# Designing a miniprotein to bind a bacterial thioesterase

A β-strand poses a double chemical problem for a binder: its backbone needs hydrogen-bond partners in the right register, while its side chains present a mixture of greasy and polar surfaces. Here the strand belongs to a thioesterase from Pseudomonadota.

Target sequence: MKFSLPQKKVFLHSSNITVNWGDMDALGHVNNTMYFRYMETARVNWLNSLGIKLGENNQSFIIVNAFCEFLAPLTYPQTLEIKTFISKMGNTSIDISHDLEIEDQDQKPNLIANGFVTCVWFDFKENKSASLPTVLTDLFRNLK

Starting binder, 78 residues: GKYDITVREEINPNGSRSFTILIESEEFALQVEWFLDNPHIEYGSREDVLEFVFDVLDYLGIDDPDLRERVRRAIFES

Co-folded model of the target and the binder:
Amino acid sequence: MKFSLPQKKVFLHSSNITVNWGDMDALGHVNNTMYFRYMETARVNWLNSLGIKLGENNQSFIIVNAFCEFLAPLTYPQTLEIKTFISKMGNTSIDISHDLEIEDQDQKPNLIANGFVTCVWFDFKENKSASLPTVLTDLFRNLK
Amino acid sequence: GKYDITVREEINPNGSRSFTILIESEEFALQVEWFLDNPHIEYGSREDVLEFVFDVLDYLGIDDPDLRERVRRAIFES
Repeated sequence: MKFSLPQKKVFLHSSNITVNWGDMDALGHVNNTMYFRYMETARVNWLNSLGIKLGENNQSFIIVNAFCEFLAPLTYPQTLEIKTFISKMGNTSIDISHDLEIEDQDQKPNLIANGFVTCVWFDFKENKSASLPTVLTDLFRNLK
Repeated sequence: GKYDITVREEINPNGSRSFTILIESEEFALQVEWFLDNPHIEYGSREDVLEFVFDVLDYLGIDDPDLRERVRRAIFES
């Protein structure tokens, strides 16, 4: 299947996430795997803001694919602003993008990474994909 | 070329599987992941992973035939 990556994206939510000292590896920088965890936290924060509870009724998002482009290192003590965007919505899937930003000393946002994820709404009892929660489909029906 | 490529296939502690491609240069790093959160879901072959990586490279404007061939080899080596 050929994926159509986003050329246009719509802002959804912003989360502030604190880098903890323990997130750094022996080289003194945040490990690449932590970037994906920060992005996951931002998505969960967004879904919580909509009242969507993952795992309820044996249903949750699964991730099919993702990427992260690492542009600058992270260290403790930094605070990320992670912006969450939608670029595509299907019947059972949603494509989400993230911008990971840190305010530099000039108080300008500095993009240190960007990411992408395809999420599929899945029914673990029936072992198949399922239609997205109506909260999400209603939300995007009202986006212009 | 100028890229270092690492490819791994892992079973995560929660039972999900991931296929990870890391492409590094002096200017940036790119990590691409293909996730299977349920072992009973058949999401793609190594060819689907390769197509996704190539789509990501296209999206990022990376047009390097030697890189693409090396990625192909790394994904299909057992």

In the starting model, the binder's third strand pairs with the target's backbone at Val64, Ala66, Cys68 and Phe70, and its first helix lies over the target's Phe67 and N-terminal segment. Every structure and binding outcome here is a computational prediction, not a measurement. Each round mutates the incumbent, meaning the best design so far, and is compared with it.

## Round 1

The mutation is glutamate 51 to isoleucine, at a helix position that only grazes the target's Met1 and Lys2. Predicted binding is about the same, so the incumbent stays. Ile51 finds no steady partner, suggesting that this peripheral position contributes little.

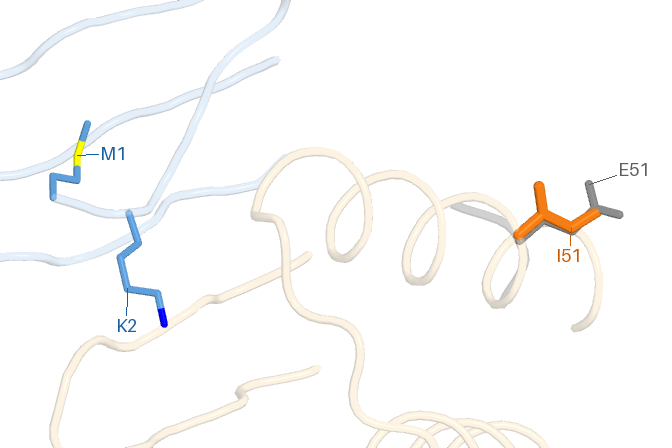
Glutamate 51 to isoleucine near the target's Met1 and Lys2, with the old side chain gray, the new one orange and target residues blue. Dashes in these pictures mark polar contacts in a single prediction; only those that persist from model to model count as bonds in the text.

## Round 2

Next comes valine 56 to glutamate, where the helix rests on the target's Phe67. This is predicted to diminish binding sharply and is dropped. No reliable pose emerges, plausibly because a carboxylate pressed against an aromatic ring gives up water without compensation.

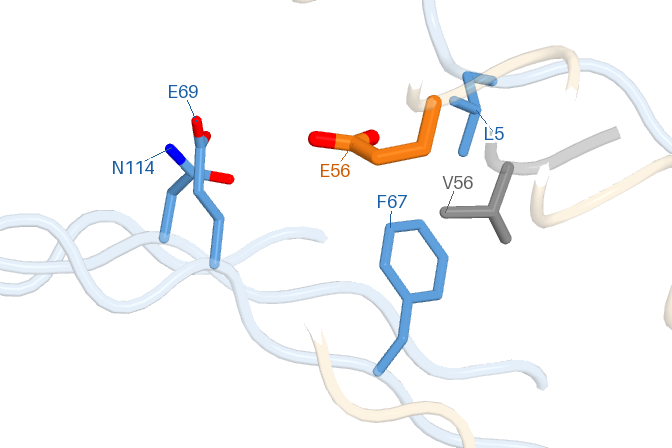
Valine 56 to glutamate, with the target's Leu5, Phe67, Glu69 and Asn114.

## Round 3

This round changes phenylalanine 52 to leucine. The helix's ring sits among the target's Phe3, Asn65, Ala66 and Phe116. Predicted binding is greatly diminished, and the incumbent stands. The variant cannot be placed with confidence; leucine is hydrophobic too, but probably cannot fill the same broad, flat space.

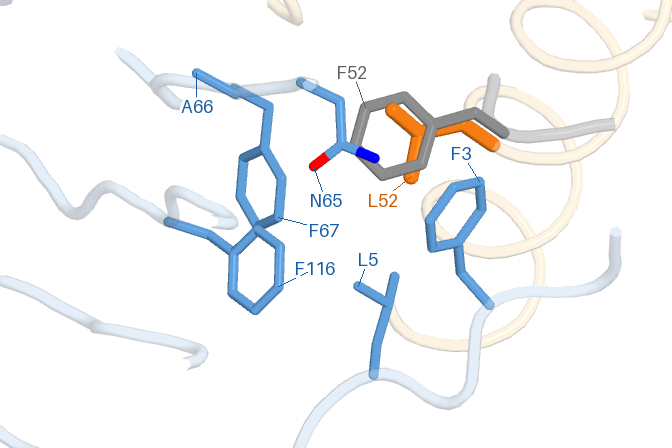
Phenylalanine 52 to leucine, laid onto the earlier pose beside the target's Phe3, Asn65, Ala66 and Phe116.

## Round 4

Two strand mutations arrive together, alanine 29 to lysine and glutamate 33 to isoleucine. Ala29 lies against the target's Phe70 and Glu33 against its Phe36, and both take part in backbone pairing.

The pair is predicted to boost binding and becomes the incumbent. Those contacts persist, while the binder's Lys29 and Gln31 both gain hydrogen bonds to the target's Asn32. Isoleucine also favors strands and should suit Phe36 better than a charge does, but neither mutation can be credited separately.

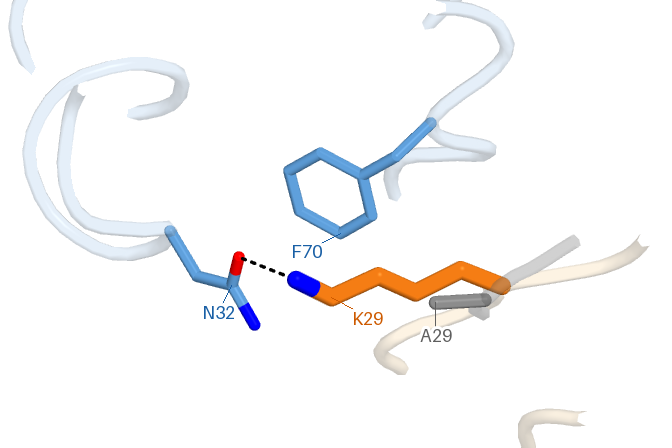
Alanine 29 to lysine, with the target's Asn32 and Phe70.

## Round 5

Changing isoleucine 41 to tryptophan alters a loop residue touching the target's Ile62, Val64 and Val120. Binding is predicted to hold level, and the mutation is left behind. Trp41 retains only Val64, so the extra bulk apparently buys nothing.

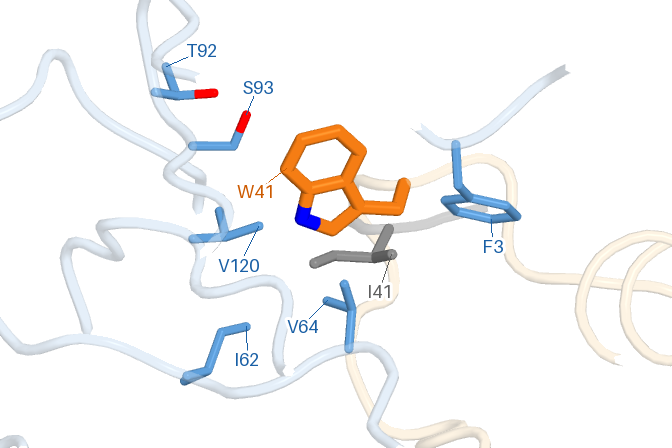
Isoleucine 41 to tryptophan, with target residues including Ile62, Val64 and Val120.

## Round 6

The strand mutation leucine 30 to alanine shortens a side chain lying on the target's Phe67. It is predicted to diminish binding and is not kept. Ala30 merely brushes that ring, and the binder's Phe28 and Gln31 lose their contacts with the target's Glu69 and Asn32, respectively. A methyl group seems too short to seat this end of the strand.

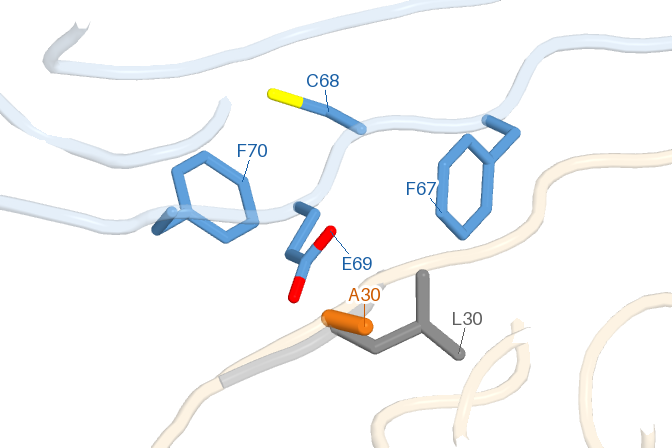
Leucine 30 to alanine, with the target's Phe67, Cys68, Glu69 and Phe70.

## Round 7

Now try histidine 40 to arginine. This loop residue touches the target's Phe122, Asn127 and Lys128 and hydrogen-bonds to the Asn127 backbone. Predicted binding hardly moves, leaving the incumbent in place. Arg40 only skims the target's Thr92 and Ser93, which suggests the histidine's contacts are dispensable.

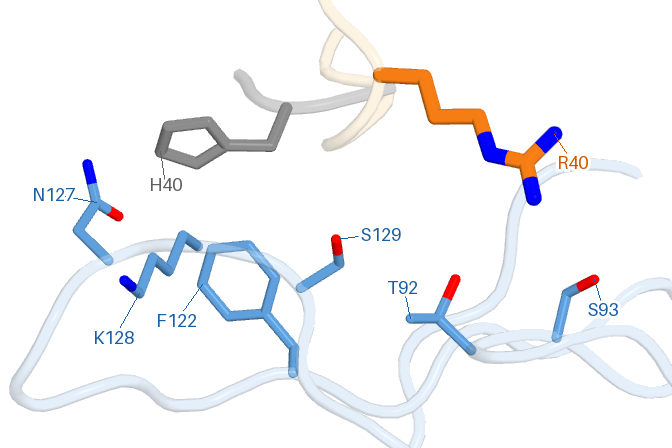
Histidine 40 to arginine, with the target's Thr92, Ser93, Phe122 and Asn127.

## Round 8

With tyrosine 59 to glutamate, the helix exchanges a ring that covers the target's Leu5, Pro6 and Phe67. The swap is predicted to diminish binding, so Tyr59 stays. Glu59 touches only the target's Phe3, and the likely cost is leaving that nonpolar patch uncovered.

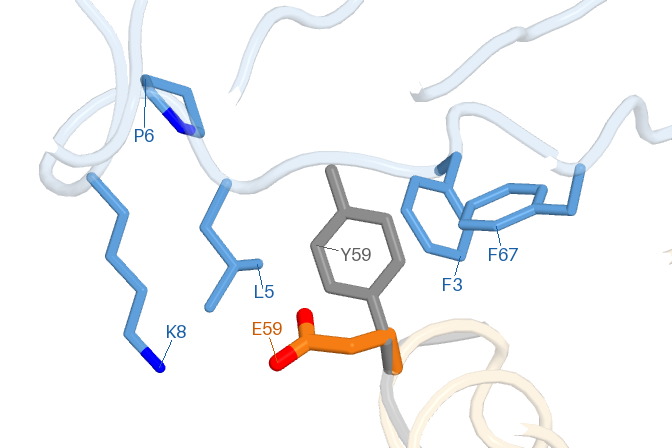
Tyrosine 59 to glutamate, with the target's Phe3, Leu5, Pro6 and Phe67.

## Round 9

The mutation phenylalanine 35 to tyrosine adds a hydroxyl to a strand residue that contacts the target's Ile63 and Val64 and pairs with the Val64 backbone. Predicted binding is severely diminished, and the variant is discarded.

The binder adopts a different pose, with Tyr35 against the target's Leu71 and hydrogen-bonded to its Glu69. The original site may have no room or partner for a hydroxyl.

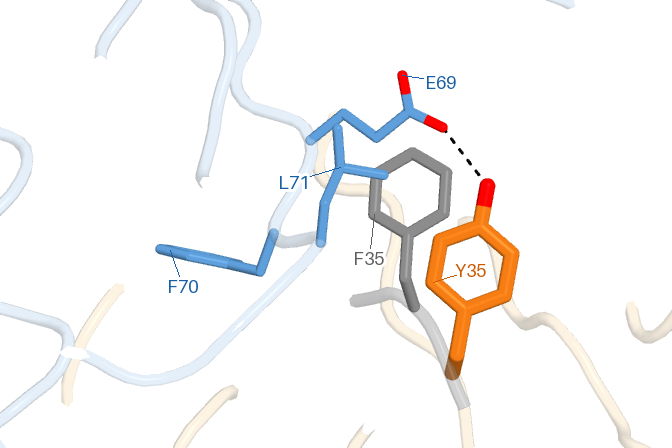
Phenylalanine 35 to tyrosine, with the old binder laid onto the new pose near the target's Glu69, Phe70 and Leu71.

## Round 10

This round combines glutamine 31 to valine with valine 32 to methionine. Gln31 hydrogen-bonds to the target's Asn32 and lies against Phe36 and Phe70, while the binder's Val32 lightly touches the target's Ala66 and Phe67.

Together they are predicted to diminish binding, and neither is retained. Met32 settles on Phe67, and Val31 keeps the aromatic contacts and backbone pairing but cannot bond to Asn32. That loss may matter, although methionine could also be responsible.

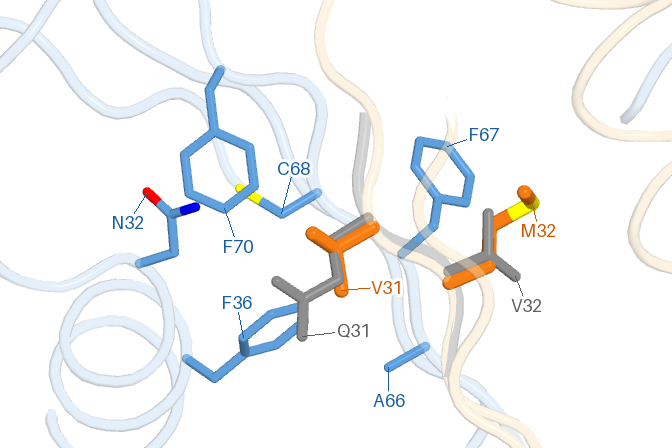
Glutamine 31 to valine and valine 32 to methionine, with the target's Asn32, Phe36, Phe67 and Phe70.

## Round 11

Here leucine 30 to alanine returns alongside histidine 40 to phenylalanine. Leu30 rests on the target's Phe67, and His40 on its Phe122, Asn127 and Lys128. The combination is predicted to diminish binding heavily and is set aside.

Ala30 again makes only glancing contact, and Phe40 keeps Asn127 without the hydrogen bond. The drop exceeds that for Ala30 alone, so Phe40 probably adds a cost in this background.

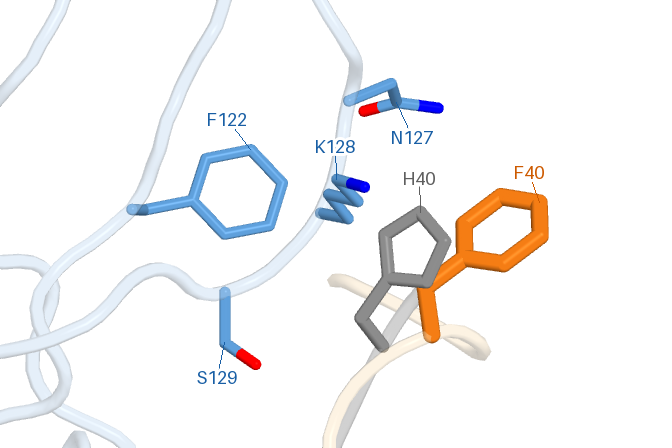
Histidine 40 to phenylalanine, with the target's Phe122, Asn127, Lys128 and Ser129.

## Round 12

Next is tryptophan 34 to tyrosine, at a strand position lying against the target's Asn65. This is predicted to boost binding, and Tyr34 joins the incumbent. It touches the same Asn65, so the contacts do not explain the gain; a smaller ring may simply fit more comfortably.

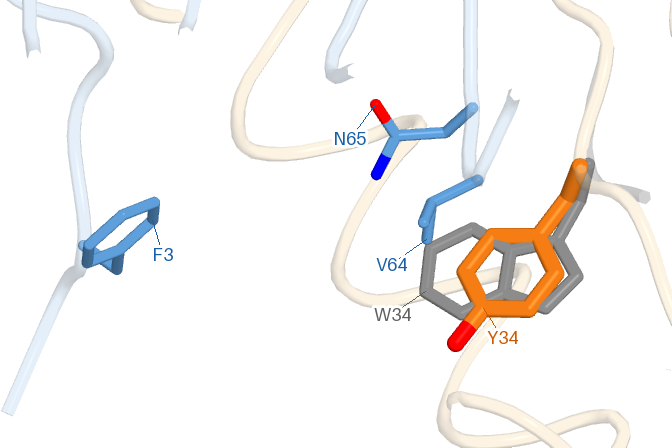
Tryptophan 34 to tyrosine, with the target's Phe3, Val64 and Asn65.

## Round 13

The mutation phenylalanine 52 to leucine is repeated in the new incumbent, where the ring contacts the target's Asn65 and Phe116. Once more it is predicted to diminish binding steeply and is dropped. Leu52 touches the target's Phe3 and Asn65 but misses Phe116, hinting that reaching this ring matters.

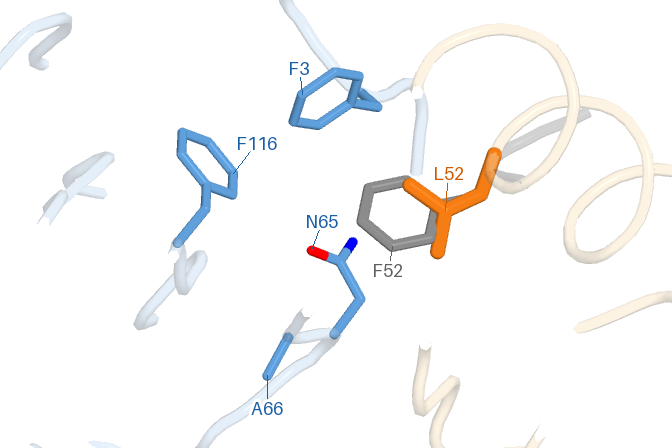
Phenylalanine 52 to leucine, with the target's Phe3, Asn65, Ala66 and Phe116.

## Round 14

The helix receives phenylalanine 52 to methionine and aspartate 55 to serine. Phe52 meets the target's Asn65 and Phe116, and Asp55 its Phe3. Predicted binding is diminished, so the incumbent remains.

Ser55 stays on Phe3, while Met52 contacts the target's Phe3, Asn65 and Ala66 but, like leucine, misses Phe116. That makes methionine the likelier cause, though serine's effect is not isolated.

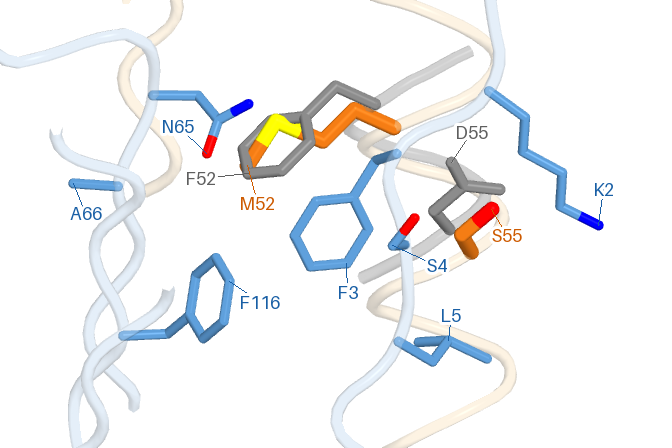
Phenylalanine 52 to methionine and aspartate 55 to serine, with the target's Phe3, Asn65, Ala66 and Phe116.

## Round 15

The single mutation aspartate 55 to alanine alters the same helix contact with the target's Phe3. It is predicted to boost binding and is carried forward.

Ala55 still touches Phe3, now joined by the binder's Glu51, while the binder's Leu30 gains contact with the target's Glu69 and its Leu60 with Phe67. Alanine favors helices and removes a charge beside an aromatic ring, either of which could help the helix settle.

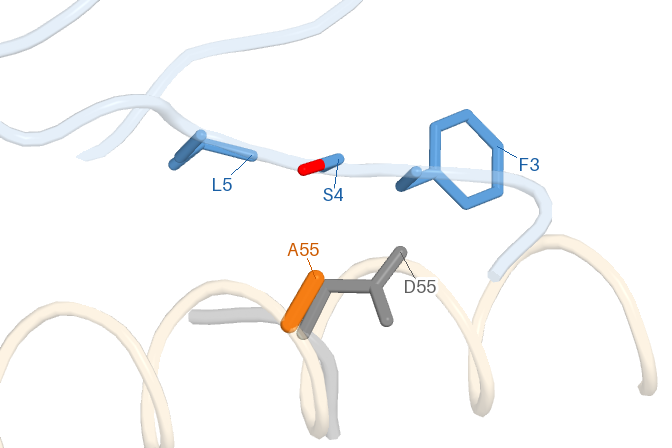
Aspartate 55 to alanine, with the target's Phe3, Ser4 and Leu5.

## Round 16

The mutation phenylalanine 28 to arginine affects a loop residue that now just brushes the target's Glu69. Binding is predicted to be essentially unchanged, so Phe28 stays. Arg28 forms a salt bridge with Glu69, but the binder's Leu30 loses Phe67. The two effects may cancel, and salt bridges near solvent are often worth little.

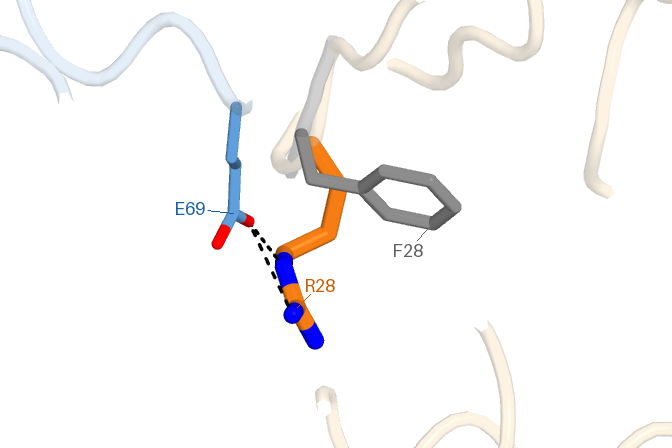
Phenylalanine 28 to arginine, with the target's Glu69.

## Round 17

Changing leucine 30 to tyrosine enlarges a side chain touching the target's Phe67 and Glu69. This is predicted to diminish binding substantially, and the incumbent holds. Tyr30 keeps both partners, but the binder's Leu60 loses Glu69. Crowding of the neighboring helix is possible, though the contacts hardly explain so large a drop.

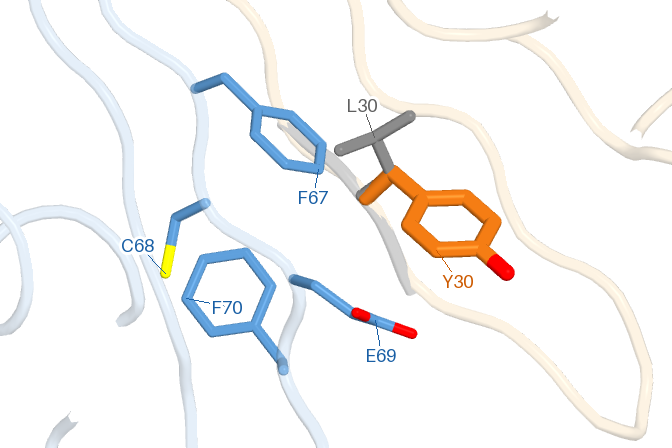
Leucine 30 to tyrosine, with the target's Phe67, Cys68, Glu69 and Phe70.

## What this target wants from a binder

The best design comes from round 15 and carries Lys29, Ile33, Tyr34 and Ala55. Its modelled interface is confident, and it is predicted to bind far better than the start.

Final sequence: GKYDITVREEINPNGSRSFTILIESEEFKLQVIYFLDNPHIEYGSREDVLEFVFAVLDYLGIDDPDLRERVRRAIFES

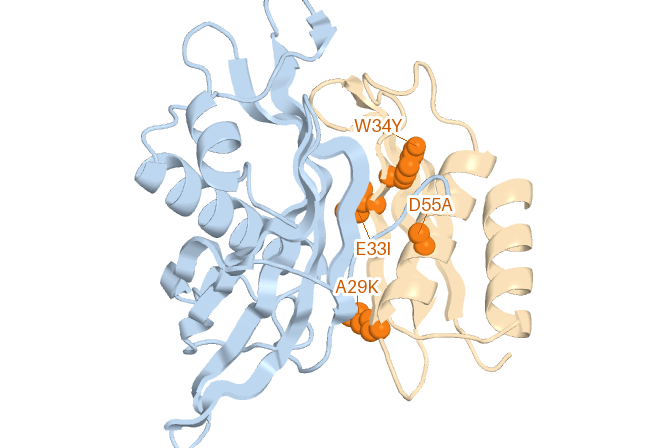
The final complex, with the target pale blue, the binder pale orange and side chains that differ from the start as orange spheres.

The predictions favor a paired strand backed by a helix with a nonpolar contact face. On the binder's strand, they favor medium-sized Leu30 on the target's Phe67, Tyr34 beside Asn65, and Phe35 against Ile63 and Val64. Lys29 and Gln31 supply hydrogen bonds to the target's Asn32, and Ile33 covers Phe36, although these three were never tested singly.

On the binder's helix, the predictions favor aromatic Phe52 reaching the target's Phe116, small Ala55 against Phe3, hydrophobic Val56 on Phe67, and Tyr59 over Leu5 and Pro6. Binder positions 28, 40, 41 and 51 each tolerate a substitution without predicted benefit.

The things to avoid, on these predictions, are acidic residues at binder positions 55, 56 and 59, losing the ring at 52, adding a hydroxyl at 35, and making residue 30 much smaller or larger than leucine.